Researcher: The target is a bacterial Nudix hydrolase domain-containing protein: MPREPIPTWCFALVVVRKGDRFLLVQESKYGQPWYLPAGRVEAGESFVAAAVRETREEAGIPIRVTGLIRIEYSPSPAGARMRVIFLAEPTDDTPPKTEPDDESLGAAWVALDELPNYPLRGGEVVEVVTYIARGGAVYALELLQSEGTPFRAG

The starting design is a 73-residue minibinder: EETLEEVIEEAKKKIIEIAENGDVDKAEEYLKELQVEAWIKFQDEFDDDDPIFKDAEKFKPLRDLIKEYRKKQ

Co-folded model of the target and the binder:
Amino acid sequence: MPREPIPTWCFALVVVRKGDRFLLVQESKYGQPWYLPAGRVEAGESFVAAAVRETREEAGIPIRVTGLIRIEYSPSPAGARMRVIFLAEPTDDTPPKTEPDDESLGAAWVALDELPNYPLRGGEVVEVVTYIARGGAVYALELLQSEGTPFRAG
Amino acid sequence: EETLEEVIEEAKKKIIEIAENGDVDKAEEYLKELQVEAWIKFQDEFDDDDPIFKDAEKFKPLRDLIKEYRKKQ
């Protein structure tokens, strides 16, 4: 008999950077705080595809994912949470969404020194945005590959 | 039938027991695992993308308890 799968909830989070500004989304969730574009990876969807889709849905911004900031795997006996945090940039000058809908209340480009003016969901947004603004490590997107991708040196 | 509040109260007792035996690192490891288990069991009480280890309000009493024991070291 096949073994039962270990339930794993997968999320994509995105630091979208334009110059000295970062894309934040005001969520319709309780408290209506501002956060990174983020959401659950859907069935059959890659992490990169989820990052692009969530940013389009929540902020109205088309993006190109340019790198990996962190992969977080948090196990327990009953299952796990897995978060992948990407770096990205907008692909054009489409302004952030201003009209509320089912996905978000709106989005904005926010400079690091403007963050205190926004009701943020916890300290994580400030931490990640500051890390990137100060030249924090970003890894090649090629680190995240489909199974069967050939290994190539040099 | 167990509620999230009951899970948190039981976790406080276990953290105290572990930390009083001088192993705050093990207490923190227990807390990390508990936070994932509680999120899975009580998903209706959380948002999907809640940063459960740093900022989830429901777990703050447990995080604060760990901080208290860290100060004693």
């Amino acid at each position: 008999m096949p073994r039962e799968p270990i339930p794993t909830w997968c999320f994509a989070l995105v630091v979208v950077r334009k110059g000295d500004r970062f894309l934040l989304v005001q969520e319709s969730k309780y408290g209506q705080p501002w956060y990174l574009p983020a959401g659950r990876v859907e069935a059959g969807e890659s992490f990169v595809a989820a990052a692009v889709r969530e940013t389009r849905e929540e902020a109205g911004i088309p993006i190109r994912v340019t790198g990996l900031i962190r992969i977080e795997y948090s196990p327990s006996p009953a299952g796990a949470r897995m978060r992948v945090i990407f770096l990205a940039e907008p692909t054009d000058d489409t302004p952030p969404k201003t009209e509320p809908d089912d996905e978000s209340l709106g989005a904005a480009w926010v400079a690091l020194d403007e963050l205190p003016n926004y009701p943020l969901r916890g300290g994580e947004v400030v931490e990640v945005v500051t890390y990137i603004a100060r030249g924090g490590a970003v890894y090649a997107l090629e680190l995240l590959q489909s199974e069967g991708t050939p290994f190539r040196a040099g | 039938e167990e509620t999230l509040e009951e899970v948190i109260e039981e976790a406080k007792k276990k953290i105290i027991e572990i930390a009083e035996n001088g192993d705050v690192d093990k207490a923190e490891e227990y807390l990390k695992e508990l936070q994932v288990e509680a999120w899975i069991k009580f998903q209706d009480e959380f948002d999907d993308d809640d940063p459960i280890f740093k900022d989830a309000e429901k777990f703050k009493p447990l995080r604060d308890l760990i901080k208290e024991y860290r100060k004693k070291q």

Where do they meet?

Modeller: The binder's second helix lies against target W9 and the strand and loop running from S74 to R81. The acidic loop after that helix reaches toward target K29, R40 and R121. All structures and effects on binding here are a prediction model's presumably reasonable guesses, not measurements. Each round mutates the best design so far, called the reference, and is compared with it.

Researcher: What does E37H/D47N/D55S do to the binder?

Modeller: The modelled interface deteriorates, so the start remains the reference. Binder E37 hydrogen-bonded to target S76 and the A78 backbone, D47 touched target K29, and D55 hydrogen-bonded to the backbone of target G123 and E124. With all three acids gone, the binder has no reliable placement, so the loss cannot be traced to one of them.

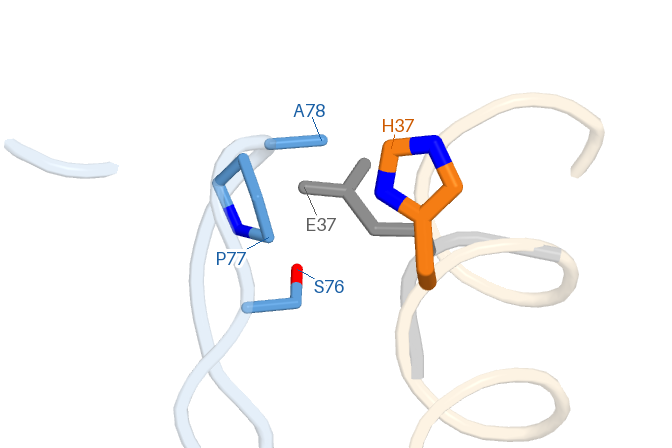
E37H beside target S76, P77 and A78, with the old side chain gray, the new one orange and target residues blue. Throughout, dashed lines are the polar contacts of just the one model drawn; some don't hold up in repeat predictions, and the text doesn't count them.

Researcher: And D48E/I52D, in the loop?

Modeller: This design is far more likely to bind, by the model, and becomes the reference. Binder E48 keeps the salt bridge to target R40, and binder D49 gains one too. Position 52 moves from target R81 to Y35, although its new charge sits near target E124. Better pairing with R40 may help, but neither mutation is tested alone.

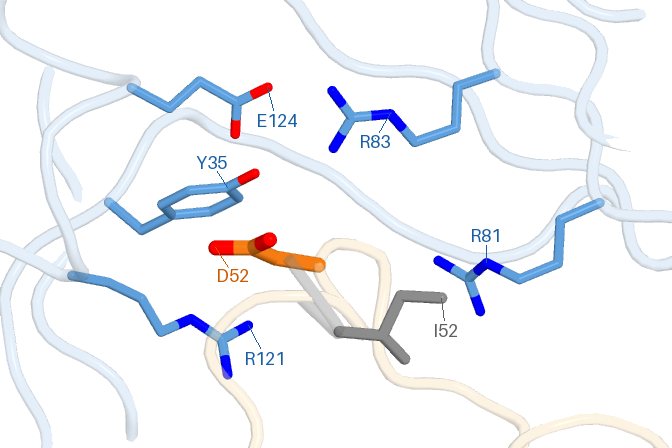
I52D with target Y35, R81, R121 and E124, the old binder overlaid on the new pose.

Researcher: What about E2L/E37D/F53I?

Modeller: The modelled interface improves greatly, and these mutations are carried forward too. In the previous reference, binder E37 only grazed target S76 and P77. The shorter D37 hydrogen-bonds to S76 and the A78 backbone, suggesting a better fit to that turn. Binder I53 rests against target R81 as F53 did, and position 2 stays out of the interface. Binder D52 also gains a salt bridge to target R121. The credit belongs to the set.

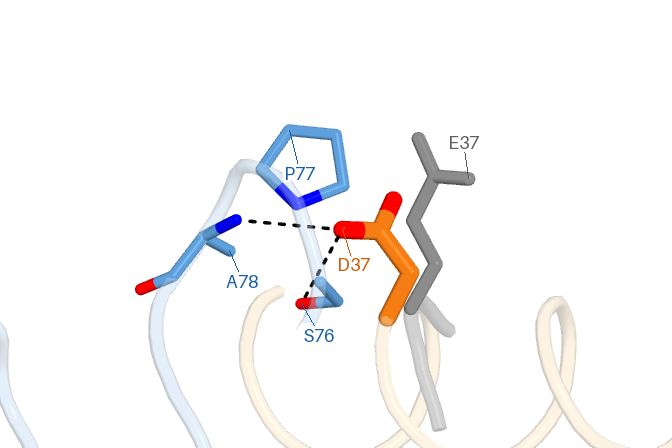
E37D next to target S76, P77 and A78.

Researcher: How does D47Q/D50E/K54E fare?

Modeller: It is much less likely to bind, by the model. Binder D47 had a salt bridge to target K29 and a hydrogen bond to Y30, whereas neutral Q47 just brushes K29. Binder E50 still pairs with target R121 and adds K29, but leaves Y30. Binder E54 loses the lysine's bridge to target E124, and binder D52 lets go of R121. The loop seems to need a precise fit as well as negative charge.

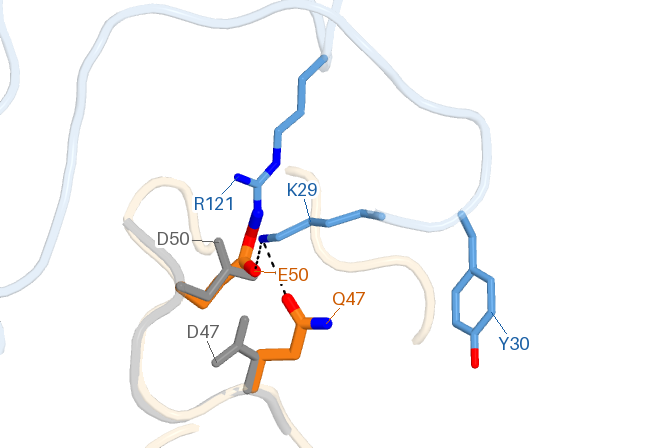
D50E and D47Q with target K29, Y30 and R121.

Researcher: Does A56N/K72Q make a difference?

Modeller: The modelled interface is essentially unchanged, so the reference stays. Binder position 56 only skims target R121 with either side chain, and 72, in the third helix, has no lasting contact. Neither had much to lose.

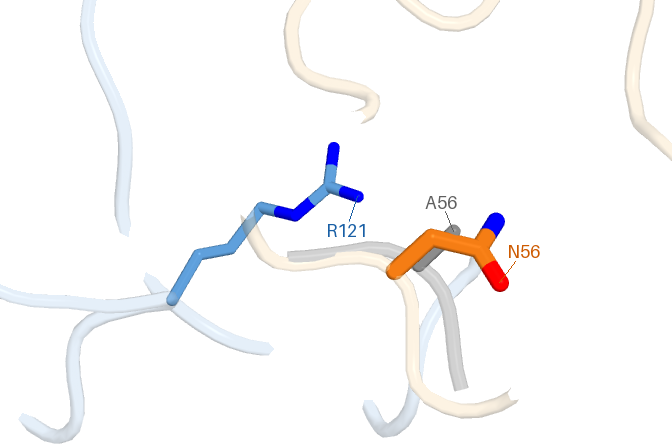
A56N near target R121.

Researcher: What happens with K41R/D47E/D49G?

Modeller: The modelled interface deteriorates sharply. Binder R41 touches target A78 as the lysine did. Binder E47 keeps the bridge to target K29 but loses Y30, while G49 has no side chain to pair with target R40. Glycine may also loosen the loop, and binder E48 does lose its backbone hydrogen bond to R40.

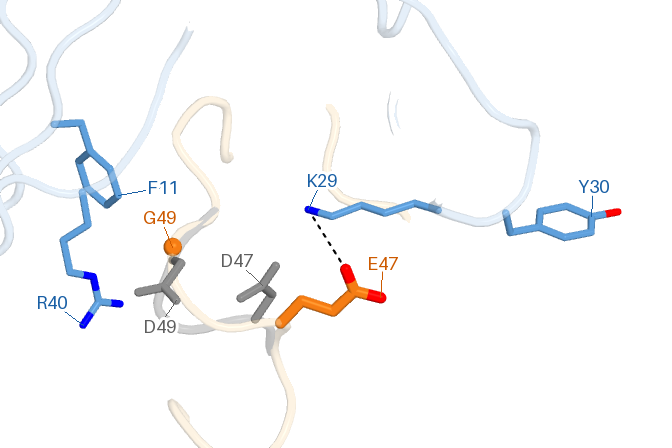
D47E and D49G with target F11, K29, Y30 and R40.

Researcher: And L34F/D52N/K54M?

Modeller: By the model, it is about as likely to bind as the reference, which stays. Binder position 34 is off the interface either way. Binder N52 gives up the salt bridge to target R121 but keeps a backbone hydrogen bond to it and still lies against Y35. Binder M54 loses the bridge to target E124. Each old charge also sat near a like charge, D52 by target E124 and K54 by target R83, so lost attraction and relieved repulsion may cancel.

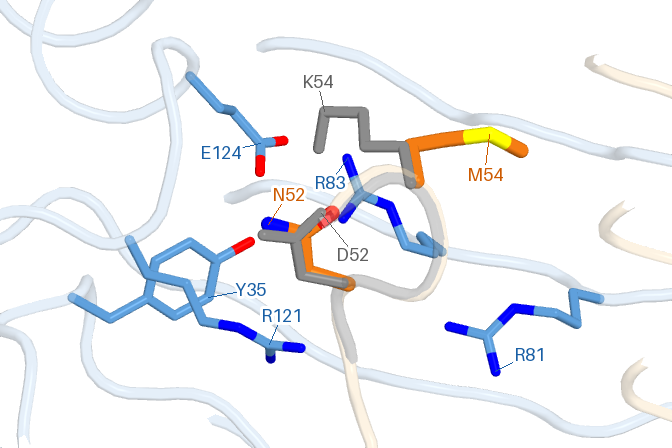
D52N and K54M with target Y35, R83, R121 and E124.

Researcher: What comes of V36A/D50S/P51K?

Modeller: Binding becomes far less likely, by the model. Binder V36 nestled against target S74 and S76, which the smaller alanine hardly reaches. Binder S50 keeps the backbone hydrogen bond to target R81 but loses Y30 and the R121 salt bridge. Binder K51 finds new partners, including target E27, yet puts a positive charge near R121 and removes a proline that probably shapes the loop.

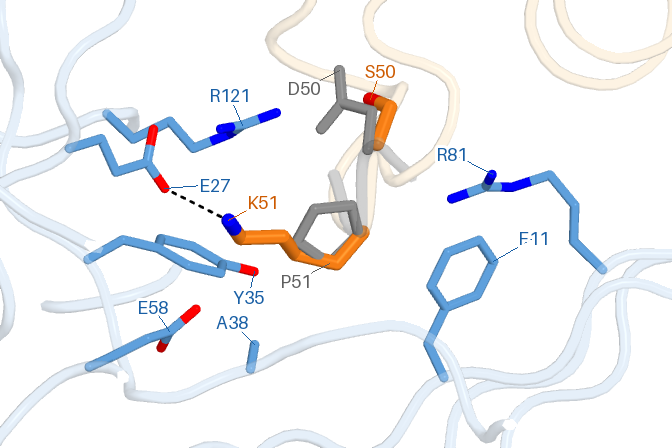
P51K and D50S with target F11, E27, Y35, A38, R81 and R121.

Researcher: How about D49M/D55W?

Modeller: The modelled interface deteriorates severely. Binder D49 paired with target R40, and D55 lay against target R121. Two bulky, uncharged residues now replace small acids facing arginines, a plausible mismatch. The variant has no dependable pose, so its contacts cannot show which matters more.

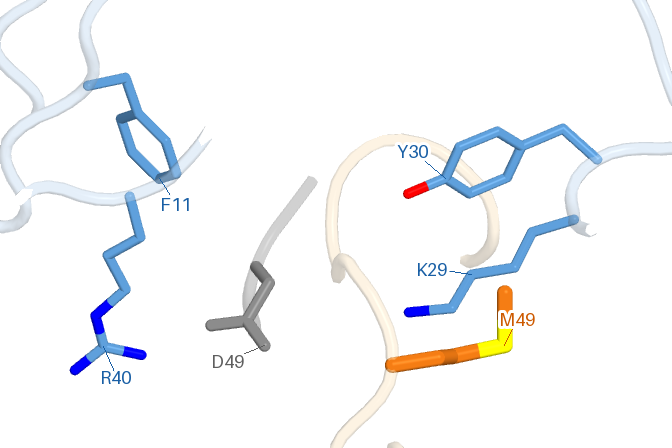
D49M with target F11, K29, Y30 and R40, the variant overlaid on the earlier design's pose.

Researcher: What is the result of Q43R/E48D/I53L?

Modeller: The design is less likely to bind, by the model. Binder R43 still touches target W9 but lacks the glutamine's hydrogen bond to it. Binder D48 keeps the salt bridge to target R40 and loses the backbone hydrogen bond, while L53 sits on target R81 much as I53 did. The missing hydrogen bonds are a reasonable explanation, though no mutation is isolated.

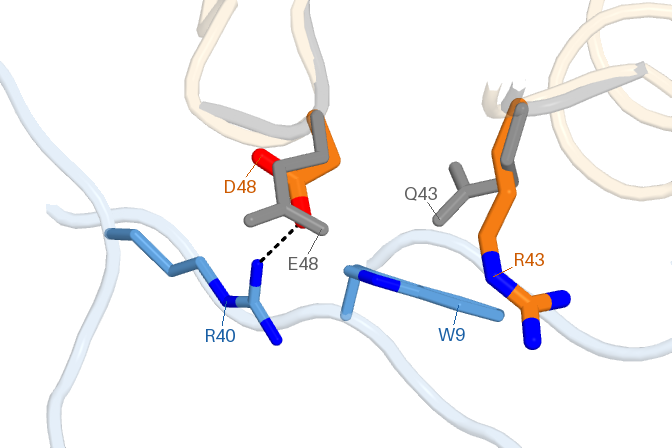
E48D and Q43R with target W9 and R40.

Researcher: And Q35I/D55E/E57P?

Modeller: The modelled interface holds about level, and the reference is kept. Binder position 35 makes no lasting contact. Binder E55 stays on target R121 and also reaches G122. Binder P57 newly touches target Y30, while binder D47 and D50 lose it. The proline may compensate, or those Y30 contacts may not be essential.

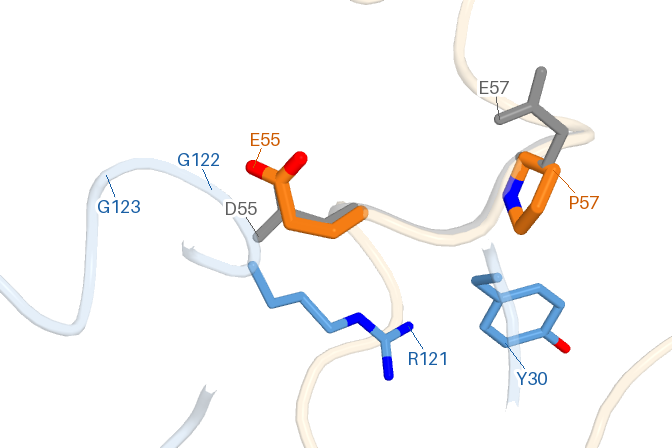
D55E and E57P with target Y30, R121, G122 and G123.

Researcher: What does D50Q/D52N do?

Modeller: It makes binding much less likely, by the model. Both salt bridges to target R121 disappear. Binder Q50 merely touches that arginine and loses Y30 and the backbone hydrogen bond to R81, while N52 stays on target Y35 and hydrogen-bonds to E124. Binder D47 also loses its bridge to target K29. Since D52N was tolerated in another combination, suspicion falls on D50Q, or on removing both charges together.

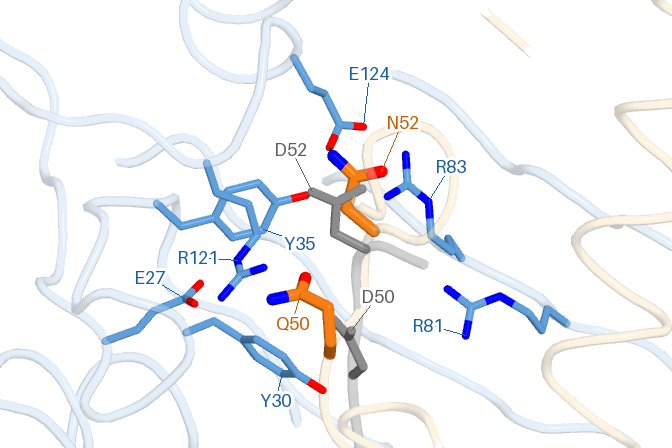
D52N and D50Q with target Y30, Y35, R81, R121 and E124.

Researcher: What about K14E/Q35I?

Modeller: The modelled interface neither improves nor deteriorates appreciably, so the reference stands. Binder positions 14 and 35, in the first and second helices, have no stable contact before or after, which probably explains why even a charge reversal is tolerated.

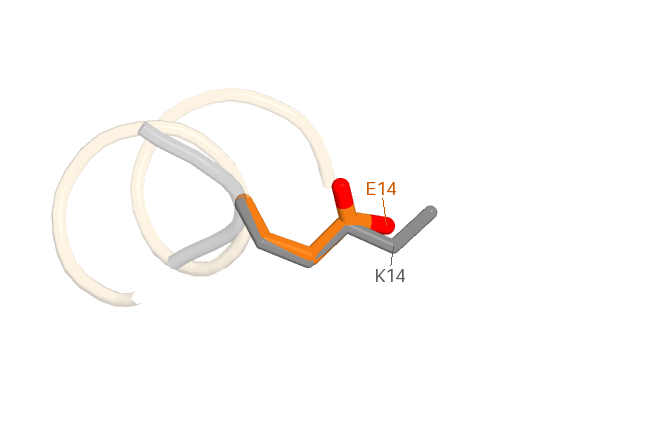
K14E, with no target residue close enough to be drawn.

Researcher: How does V36F/D37E/I53N turn out?

Modeller: There is a large deterioration in the modelled interface. Binder V36 and D37 fitted against target S74, S76 and A78, and I53 lay on target R81. Larger side chains may crowd the turn, and polar asparagine may be a poor partner for the arginine's hydrocarbon stem. The variant finds no trustworthy pose in which to check either idea.

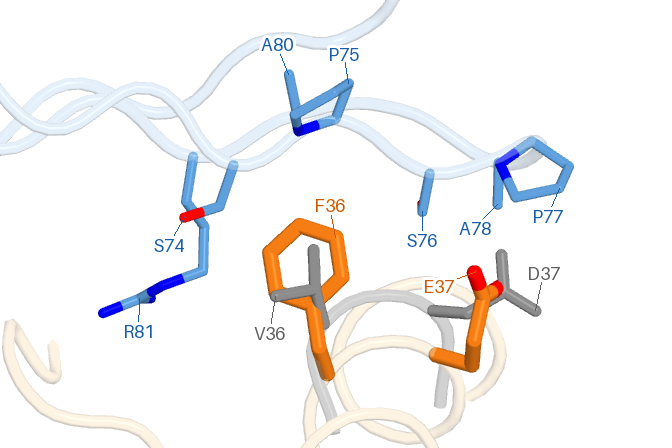
V36F and D37E with target S74, S76, P77, A78 and R81.

Researcher: And D37V/D47E?

Modeller: By the model, this one is less likely to bind. Valine's side chain cannot make the hydrogen bonds that binder D37 formed with target S76 and A78, and it only grazes the turn. Binder E47 again keeps target K29 and loses Y30. Aspartate appears to suit both positions, though their shares cannot be separated.

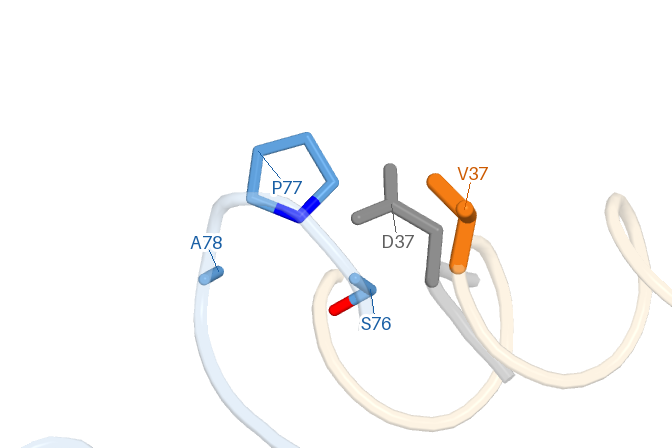
D37V beside target S76, P77 and A78.

Researcher: What follows from D52P/D55E/A56I?

Modeller: The modelled interface deteriorates a great deal. Binder P52 keeps target Y35 but loses all contact with R121. Binder E55 shifts to target G122 and G123, and I56 has no consistent partner. Binder E48 and D49 both lose their bridges to target R40. D55E was tolerated earlier, so a second proline beside binder P51 may be distorting the loop, though A56I is not excluded.

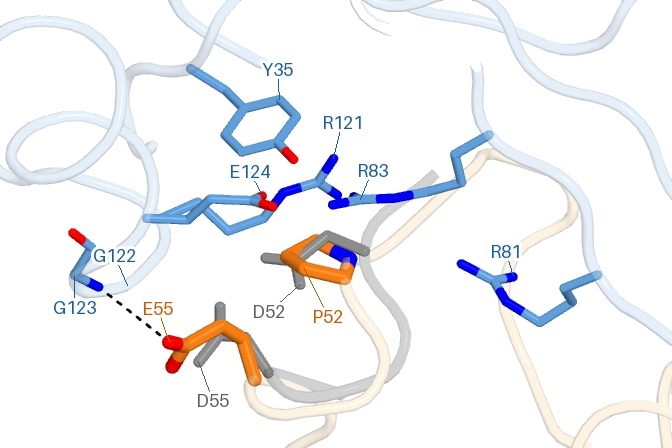
D52P and D55E with target Y35, R121, G122 and G123.

Researcher: And W39H/E48L/D52S?

Modeller: The chance of binding falls, by the model. Binder W39 spanned target W9 and R81, and the smaller histidine holds neither. Binder L48 touches W9 but gives up the salt bridge and hydrogen bond to target R40. Binder S52 stays against target Y35 and R121 without bonding to the arginine. Lost aromatic packing and lost charge pairing could both contribute.

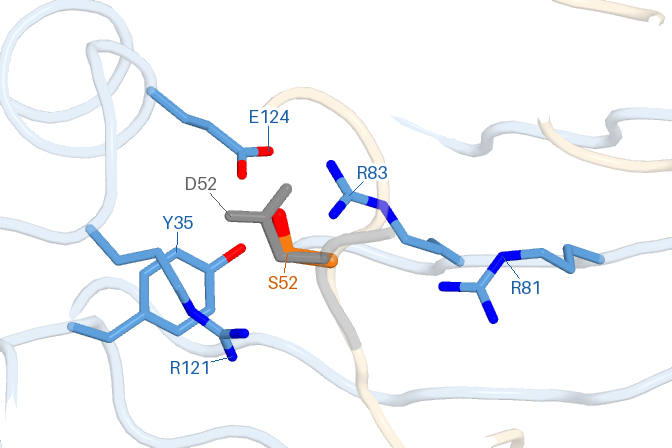
D52S with target Y35, R81, R121 and E124.

Researcher: Which design is best overall?

Modeller: The reference from round three, which carries E2L/E37D/D48E/I52D/F53I. It has a confidently predicted interface and is far more likely to bind than the start, by the model.

Its sequence is: ELTLEEVIEEAKKKIIEIAENGDVDKAEEYLKELQVDAWIKFQDEFDEDDPDIKDAEKFKPLRDLIKEYRKKQ

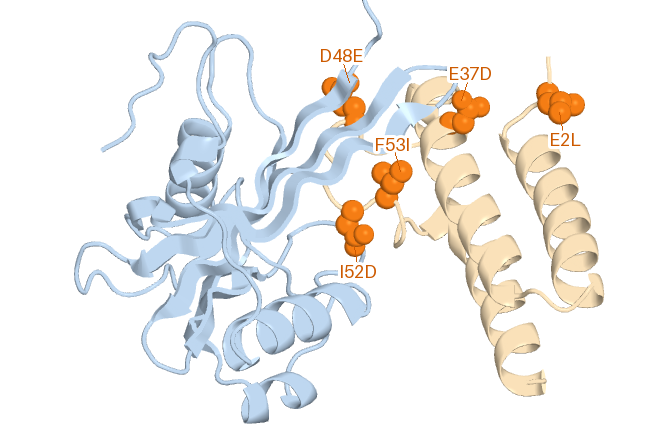
The whole final complex, with the target pale blue, the binder pale orange and side chains that differ from the start as orange spheres.

Researcher: So what does this target want from a binder?

Modeller: The predictions favor a closely fitted helix followed by an acidic loop, though mutations always came in groups, so each position's role is inferred. On the binder's helix, they favor compact V36 against target S74 and S76, short D37 hydrogen-bonding to the S76–A78 turn, and W39 and I40 packed on target W9, with Q43 just beyond adding a hydrogen bond.

In the binder's loop, they favor D47 for target K29, E48 and D49 for target R40, and D50 for target R121. Binder P51 hydrogen-bonds through the backbone to target R81 and R83, and hydrophobic I53 rests on R81. Binder 52 accepts aspartate or, alongside K54M, asparagine, while 14, 34, 35 and 72 look permissive.

The predictions argue against resizing binder 36, stripping the acids from 47 to 50, or putting proline at 52. Charge alone seems insufficient, since every design that lengthens binder D37, D47 or D50 to glutamate is less likely to bind, by the model.